# Side-chain changes in a minibinder for a peroxiredoxin

The target is a thioredoxin-dependent peroxiredoxin from Aureispira.

Target sequence: MEIGDQLPAFSLRNQNNELITSQDWIGSPVVIYFYPSDYTRICTAQACSFRNRFNDFESLDVRIIGISHNSVASHRKFATEYQLPFDILSDEKDEVRQLFAVPKGVFGLLSGRVTYIFDAKGKLIKHYQADFKAKEHIVKALDVVKTLI

Starting binder sequence: SRRILRRIEDLYLEMATTPDGELPNEQVGKNMDEITKLLKLISKKNLRKIIRNLRREIREYEKEGDEASRKIVRYSRRMLRAVEKELRRRQ

All structures and binding effects described here are computed, and however plausible they seem, none has been measured.

## E14Y

The starting design is the first baseline. Its E14, in helix 1, only grazes the target's R41. With tyrosine there, the mutant ranks about the same. The ring lies against R41, but the added contact brings no evident benefit, and E14 stays.

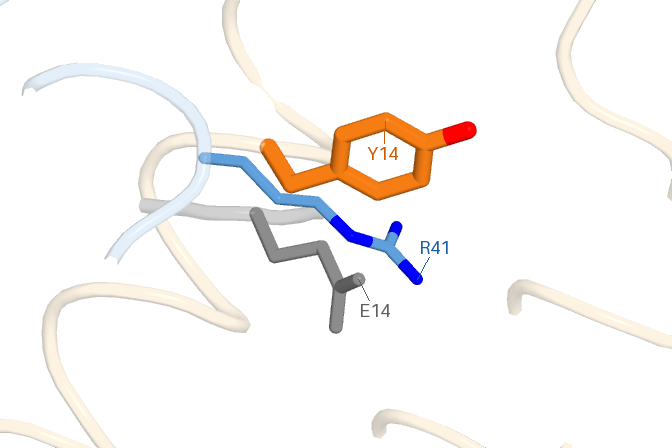
E14Y beside target R41, with the old side chain in gray, the new one in orange and target residues in blue. These views use one predicted model apiece and draw its polar contacts as dashes; some don't hold up in repeat predictions, and the text doesn't count them.

## I50Q

The binder's I50, in helix 3, rests against F107 and L109 in a hydrophobic target loop. The glutamine mutant is a far poorer predicted binder. It has no reliable bound arrangement, probably because an amide placed against these side chains gives up water without finding hydrogen-bond partners. I50 is kept.

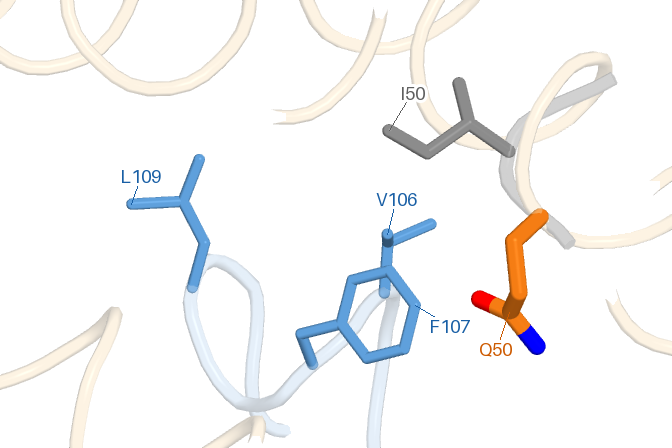
I50Q with target V106, F107 and L109.

## R6Y and L54V

In helix 1, the binder's R6 hydrogen-bonds to target H69 and touches L110, while L54 in helix 3 meets target F107. Changing them to tyrosine and valine leaves the ranking essentially unmoved. Y6 contacts the target's P36, S37, H69 and L110 and hydrogen-bonds to R97, and V54 still reaches F107. Elsewhere, binder I8 loses F107 and K49 loses G108. Gains and losses may cancel, and neither change is adopted.

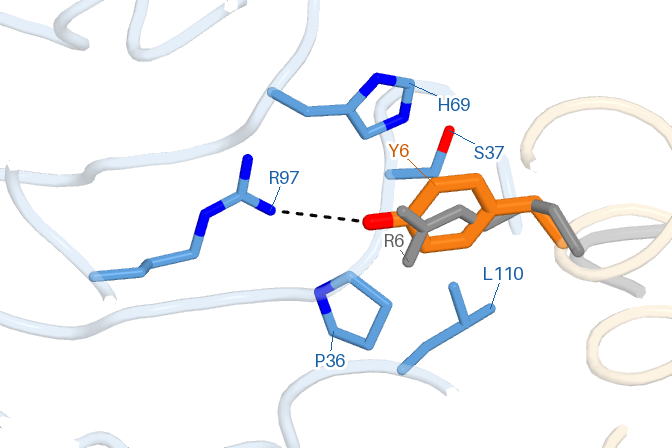
R6Y with target P36, S37, H69, R97 and L110.

## A16G

The methyl group of binder A16, in helix 1, sits against target F132. The glycine mutant is predicted to bind more weakly. G16 hardly reaches the ring, and the neighboring T17 loses target I42. Removing the methyl probably leaves a gap and makes the helix less stable, so alanine remains.

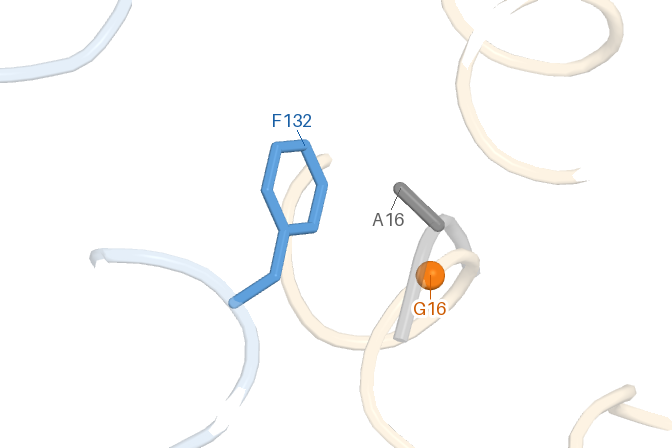
A16G near target F132, with the old binder superimposed on the new pose.

## I8M

The binder's I8, also in helix 1, contacts target F107. With methionine in its place, the mutant ranks higher and becomes the baseline. M8 only brushes F107. Binder N53 takes over from K49 in touching target G108, but loses its hydrogen bond to the F107 backbone. These contacts do not explain the improvement.

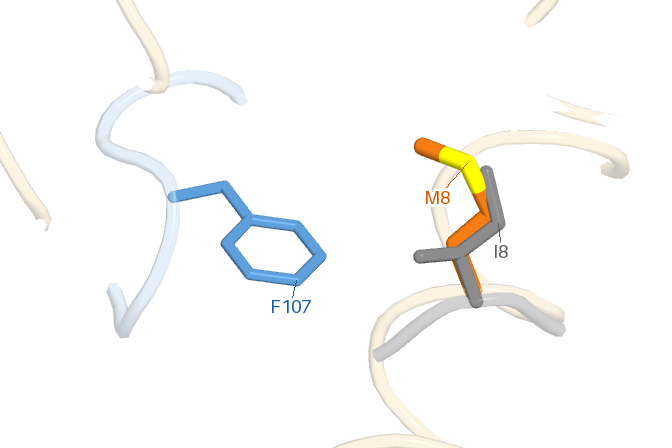
I8M beside target F107.

## A16N and I50Y

This mutant puts asparagine at binder A16, which touches target F132, and tyrosine at I50, which touches F107 and L109. It ranks far lower. N16 keeps F132 and Y50 keeps F107 but not L109, and the binder shifts on the target. Among the rearrangements, binder L5 loses L110, E9 loses V106, and E57 comes close to the similarly charged target D131. Both new side chains are larger and more polar, so either could disturb the fit. Neither is kept.

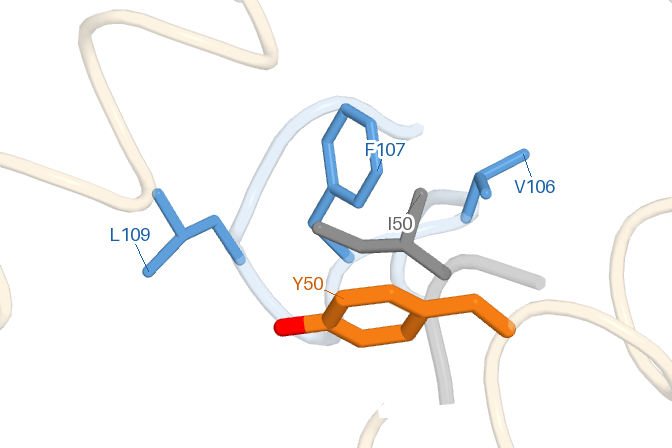
I50Y with target V106, F107 and L109.

## D10G

Binder D10, in helix 1, lies against the target's loop residue T40. Replacing it with glycine makes little difference to predicted binding. The T40 contact nearly vanishes and binder R6 loses target P36, suggesting that both contacts contribute little. The baseline is unchanged.

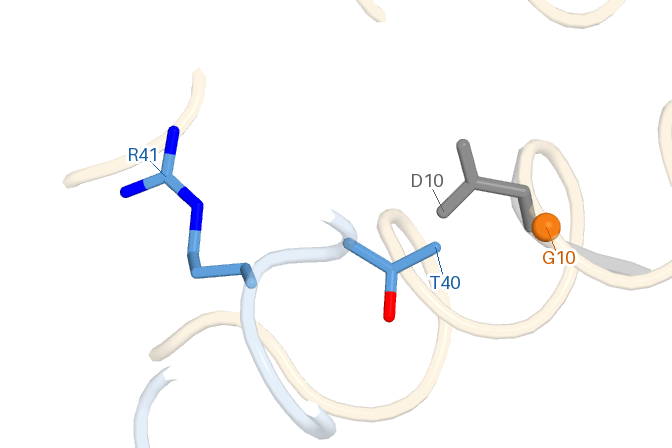
D10G near target T40 and R41.

## K49V and M79K

The binder's K49 in helix 3 touches target L109, and M79 in helix 4 touches F107. With valine and lysine at these respective positions, the mutant is a much poorer predicted binder. No dependable complex emerges. A charge beside the F107 ring and the binder's own core is a plausible cause, though the valine cannot be cleared. Both changes are dropped.

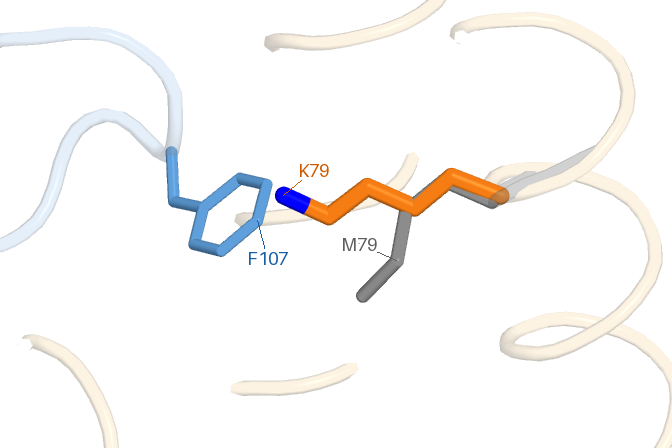
M79K near target F107, with the mutant superimposed on the earlier design's pose.

## T17Y

At the end of helix 1, binder T17 contacts target I42 and F132. Tyrosine here ranks far below the baseline. The model finds no convincing placement for the binder, perhaps because the ring is too large for the space threonine occupies. T17 stays.

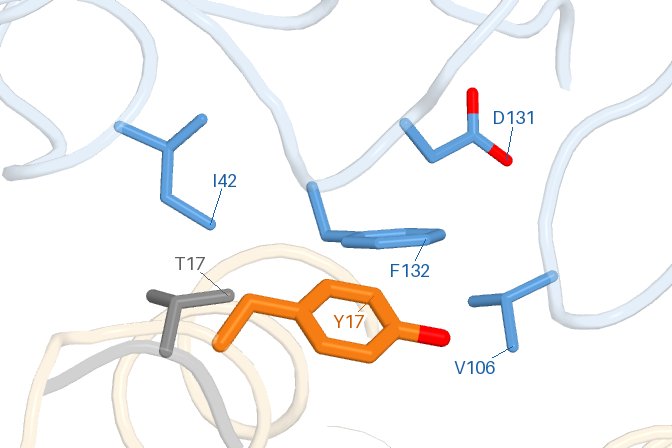
T17Y with target I42, V106, D131 and F132.

## K49I

Binder K49, which lies against target L109, now changes alone, to isoleucine. The mutant is predicted to bind more tightly and is the new baseline. I49 contacts both G108 and L109. A branched hydrocarbon probably covers this nonpolar part of the loop better than a flexible, charged lysine.

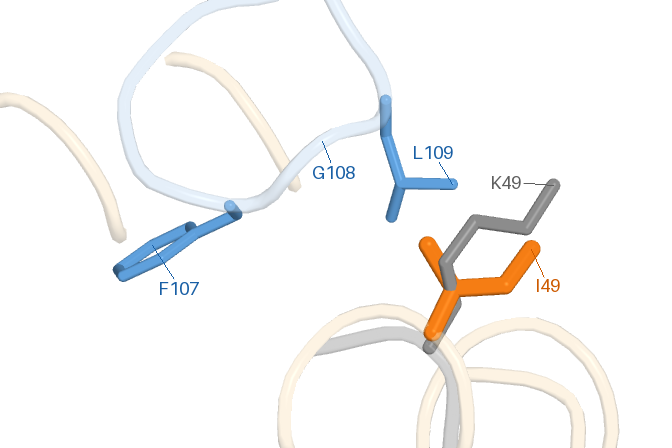
K49I with target F107, G108 and L109.

## E62S

The binder's E62, in helix 3, makes no lasting contact with the target. The serine mutant ranks level with the baseline. S62 is also out of contact, as fits a position outside the interface, and the change is not carried forward.

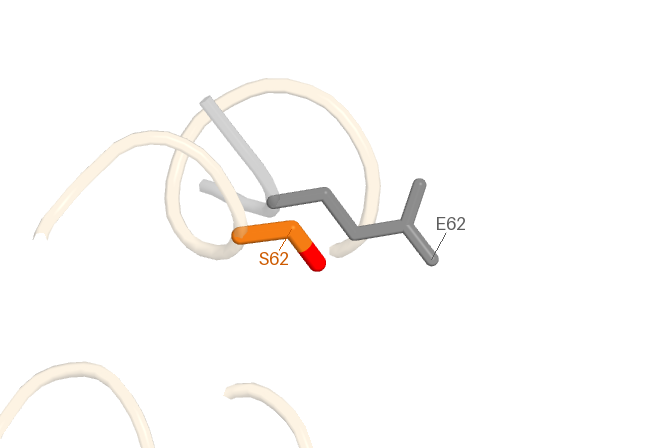
E62S, with no target residue near enough to be drawn.

## R2A

Near the start of helix 1, binder R2 forms a salt bridge with target D94 and touches L110, while lying near the positive R97. Alanine is about as good a predicted binder. It loses the salt bridge and most of the L110 contact, but also removes the repulsion. These effects may offset each other, or all may be small at this edge of the interface. R2 remains.

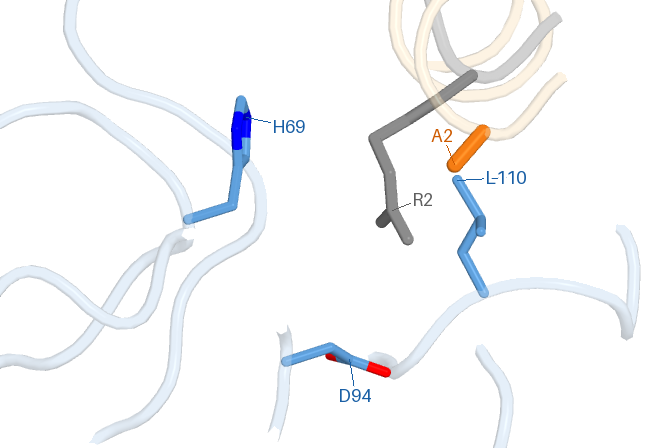
R2A with target H69, D94 and L110.

## L5F and I72M

Binder L5 in helix 1 meets target L109 and L110, and I72 in helix 4 meets F132. The mutant with phenylalanine and methionine, respectively, is predicted to bind far more weakly. Both new residues keep those partners, yet binder A16 loses F132. The packing around that ring may be disturbed, though the two changes cannot be separated here. Both are discarded.

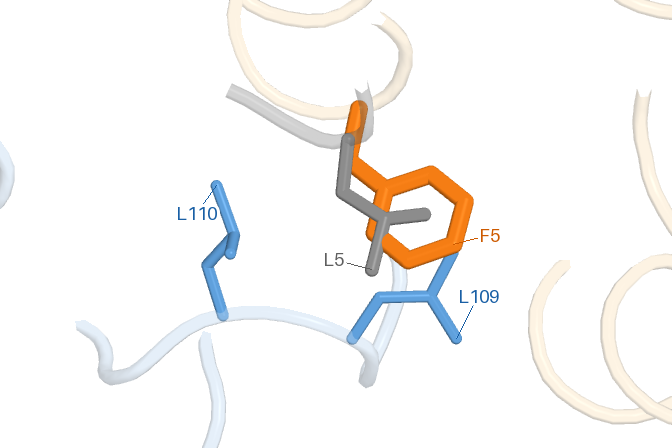
L5F with target L109 and L110.

## Y12R

From helix 1, binder Y12 spans the target's V106, F107 and F132. Arginine in its place ranks much lower, and the bound arrangement becomes uncertain. The tyrosine ring likely links the two hydrophobic parts of the site, a role poorly suited to a flexible, charged chain. Y12 is retained.

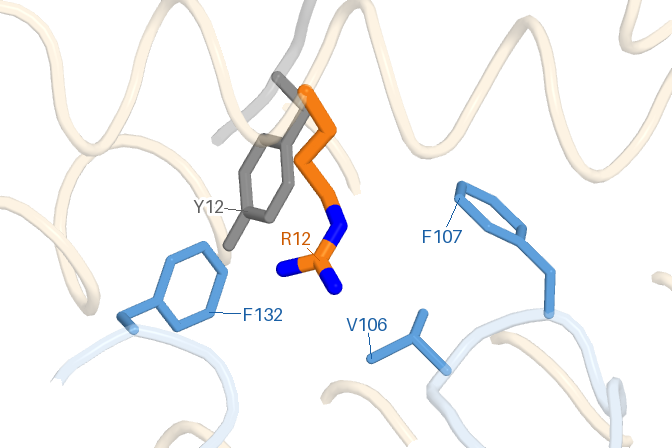
Y12R with target V106, F107 and F132.

## A16L and E57L

Binder A16 touches target F132, and E57 in helix 3 touches V106 and F132. Making both leucine gives a far poorer predicted binder. L16 has no persistent target contact and L57 merely grazes V106. Binder Y12 also loses F132, and N53 loses G108. The added bulk may crowd F132 out of its place, but neither leucine can be blamed individually. The baseline stands.

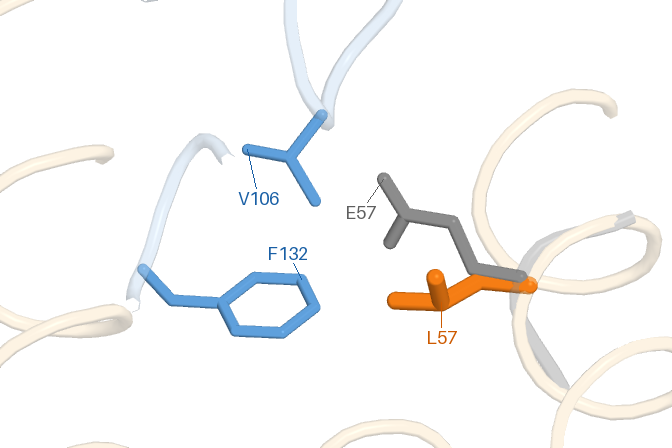
E57L with target V106 and F132.

## I72L

Here binder I72, which contacts target F132, changes alone to its isomer leucine. The mutant ranks far lower. L72 still touches F132, but binder A16 no longer does, just as in the mutant containing I72M. Since leucine matches isoleucine in size and hydrophobicity, shape is the likely issue: branching close to the backbone may help form the seat for the ring. I72 stays.

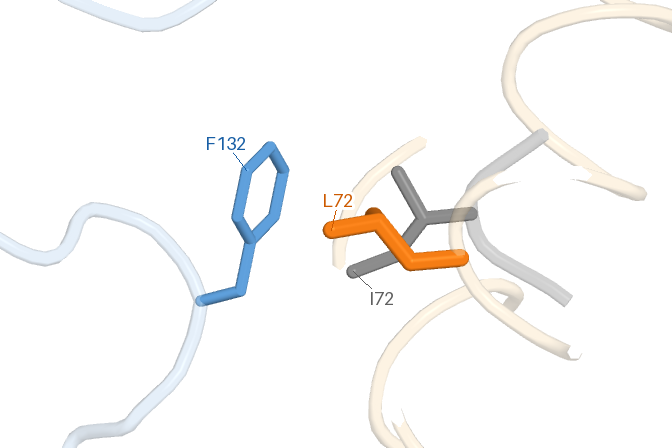
I72L beside target F132.

## T17W

Binder T17, against target I42 and F132, next becomes tryptophan. This mutant is predicted to bind much more weakly. W17 touches I42, A45 and F132 and hydrogen-bonds to the F132 backbone. Binder L13 also gains V106, and E14 forms a salt bridge with R41. These richer contacts do not account for the outcome, but together with T17Y it suggests that large rings fit poorly here. Threonine is kept.

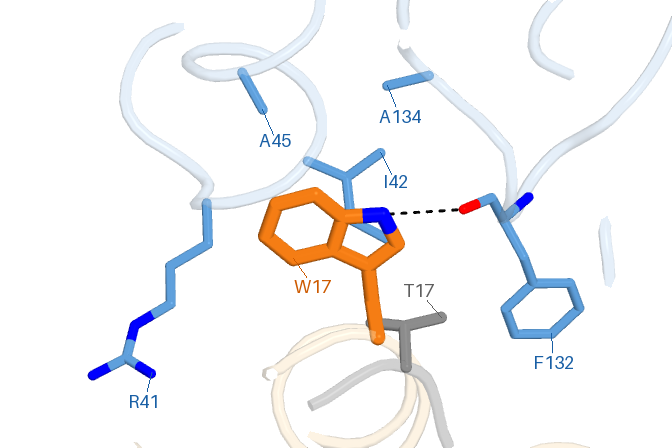
T17W with target R41, I42, A45, F132 and A134.

## E14N and E57I

Binder E14 has no stable target contact in the baseline, while E57 lies against V106 and F132. With asparagine and isoleucine, respectively, the mutant is a better predicted binder, and both changes enter the baseline. I57 keeps both partners, N14 skims target R41, and binder T18 gains a hydrogen bond to R41. Binder R2 loses its salt bridge to D94, and N53 loses G108.

Replacing a carboxylate with hydrocarbon beside V106 and F132 is an appealing explanation, but neither change is tested alone. The earlier E57L, paired with A16L, cautions that hydrophobicity here does not guarantee a gain.

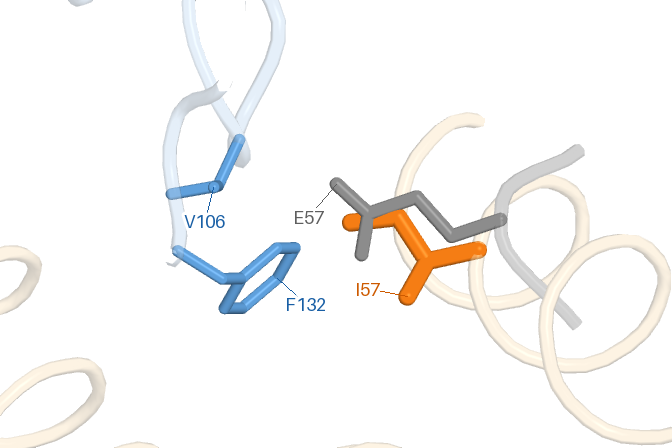
E57I with target V106 and F132.

## E22F and N46V

The binder's loop residue E22 makes only glancing contact with target R41, and N46 in helix 3 touches L109. Phenylalanine and valine, respectively, put the mutant far below the baseline in rank. V46 keeps L109, F22 finds no regular partner, and binder T18 loses both its packing and its hydrogen bond with R41. The binder's loop may be displaced, or helix 3 may miss its asparagine. Neither change is adopted.

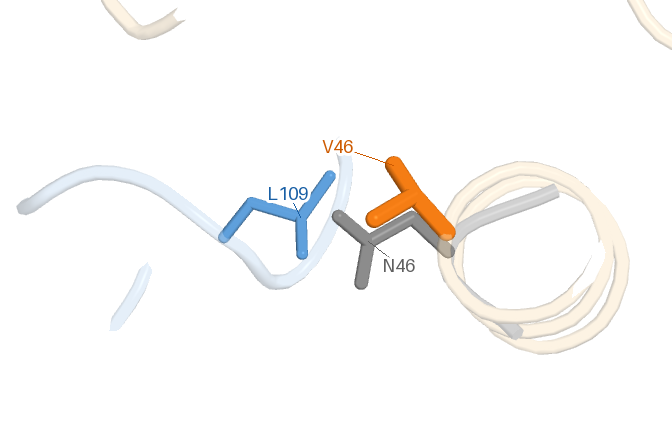
N46V beside target L109.

## The final design

The best design carries I8M, E14N, K49I and E57I. It ranks far higher than the start, and its interface is predicted with confidence.

Final binder sequence: SRRILRRMEDLYLNMATTPDGELPNEQVGKNMDEITKLLKLISKKNLRIIIRNLRRIIREYEKEGDEASRKIVRYSRRMLRAVEKELRRRQ

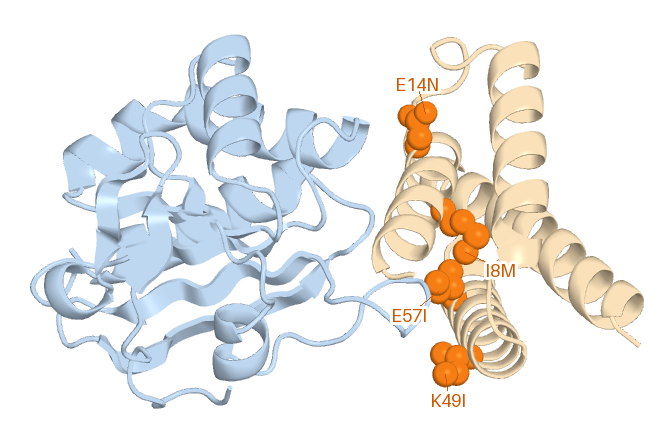
The final complex, with the target in pale blue, the binder in pale orange and side chains that differ from the start as orange spheres.

## What the target wants

The predictions favor a closely fitted, mostly nonpolar surface around two target features: the loop from V106 to L110, and F132. The binder's aromatic Y12 bridges them.

Along the loop, the favored arrangement has binder I50 against F107 and L109, with L54 and M79 also meeting F107, and L5 against L109 and L110. Isoleucine is preferred over lysine at binder position 49, beside G108 and L109. Methionine is preferred over isoleucine at position 8, for reasons the contacts leave unclear.

Around F132, shape appears to matter as much as hydrophobicity. The predictions favor alanine at binder position 16, the compact threonine at 17 and isoleucine at 72, with L13 and Y61 completing the surroundings. I57 is favored in combination with N14, a pairing in which binder T18 hydrogen-bonds to target R41.

Binder positions 2, 6, 10, 14 and 62 look more tolerant, and the salt bridge to target D94 appears dispensable. The predictions argue against polar or charged replacements in the hydrophobic center, large rings at position 17, and reshaping the side chains that enclose F132, even when a change adds contacts or looks conservative.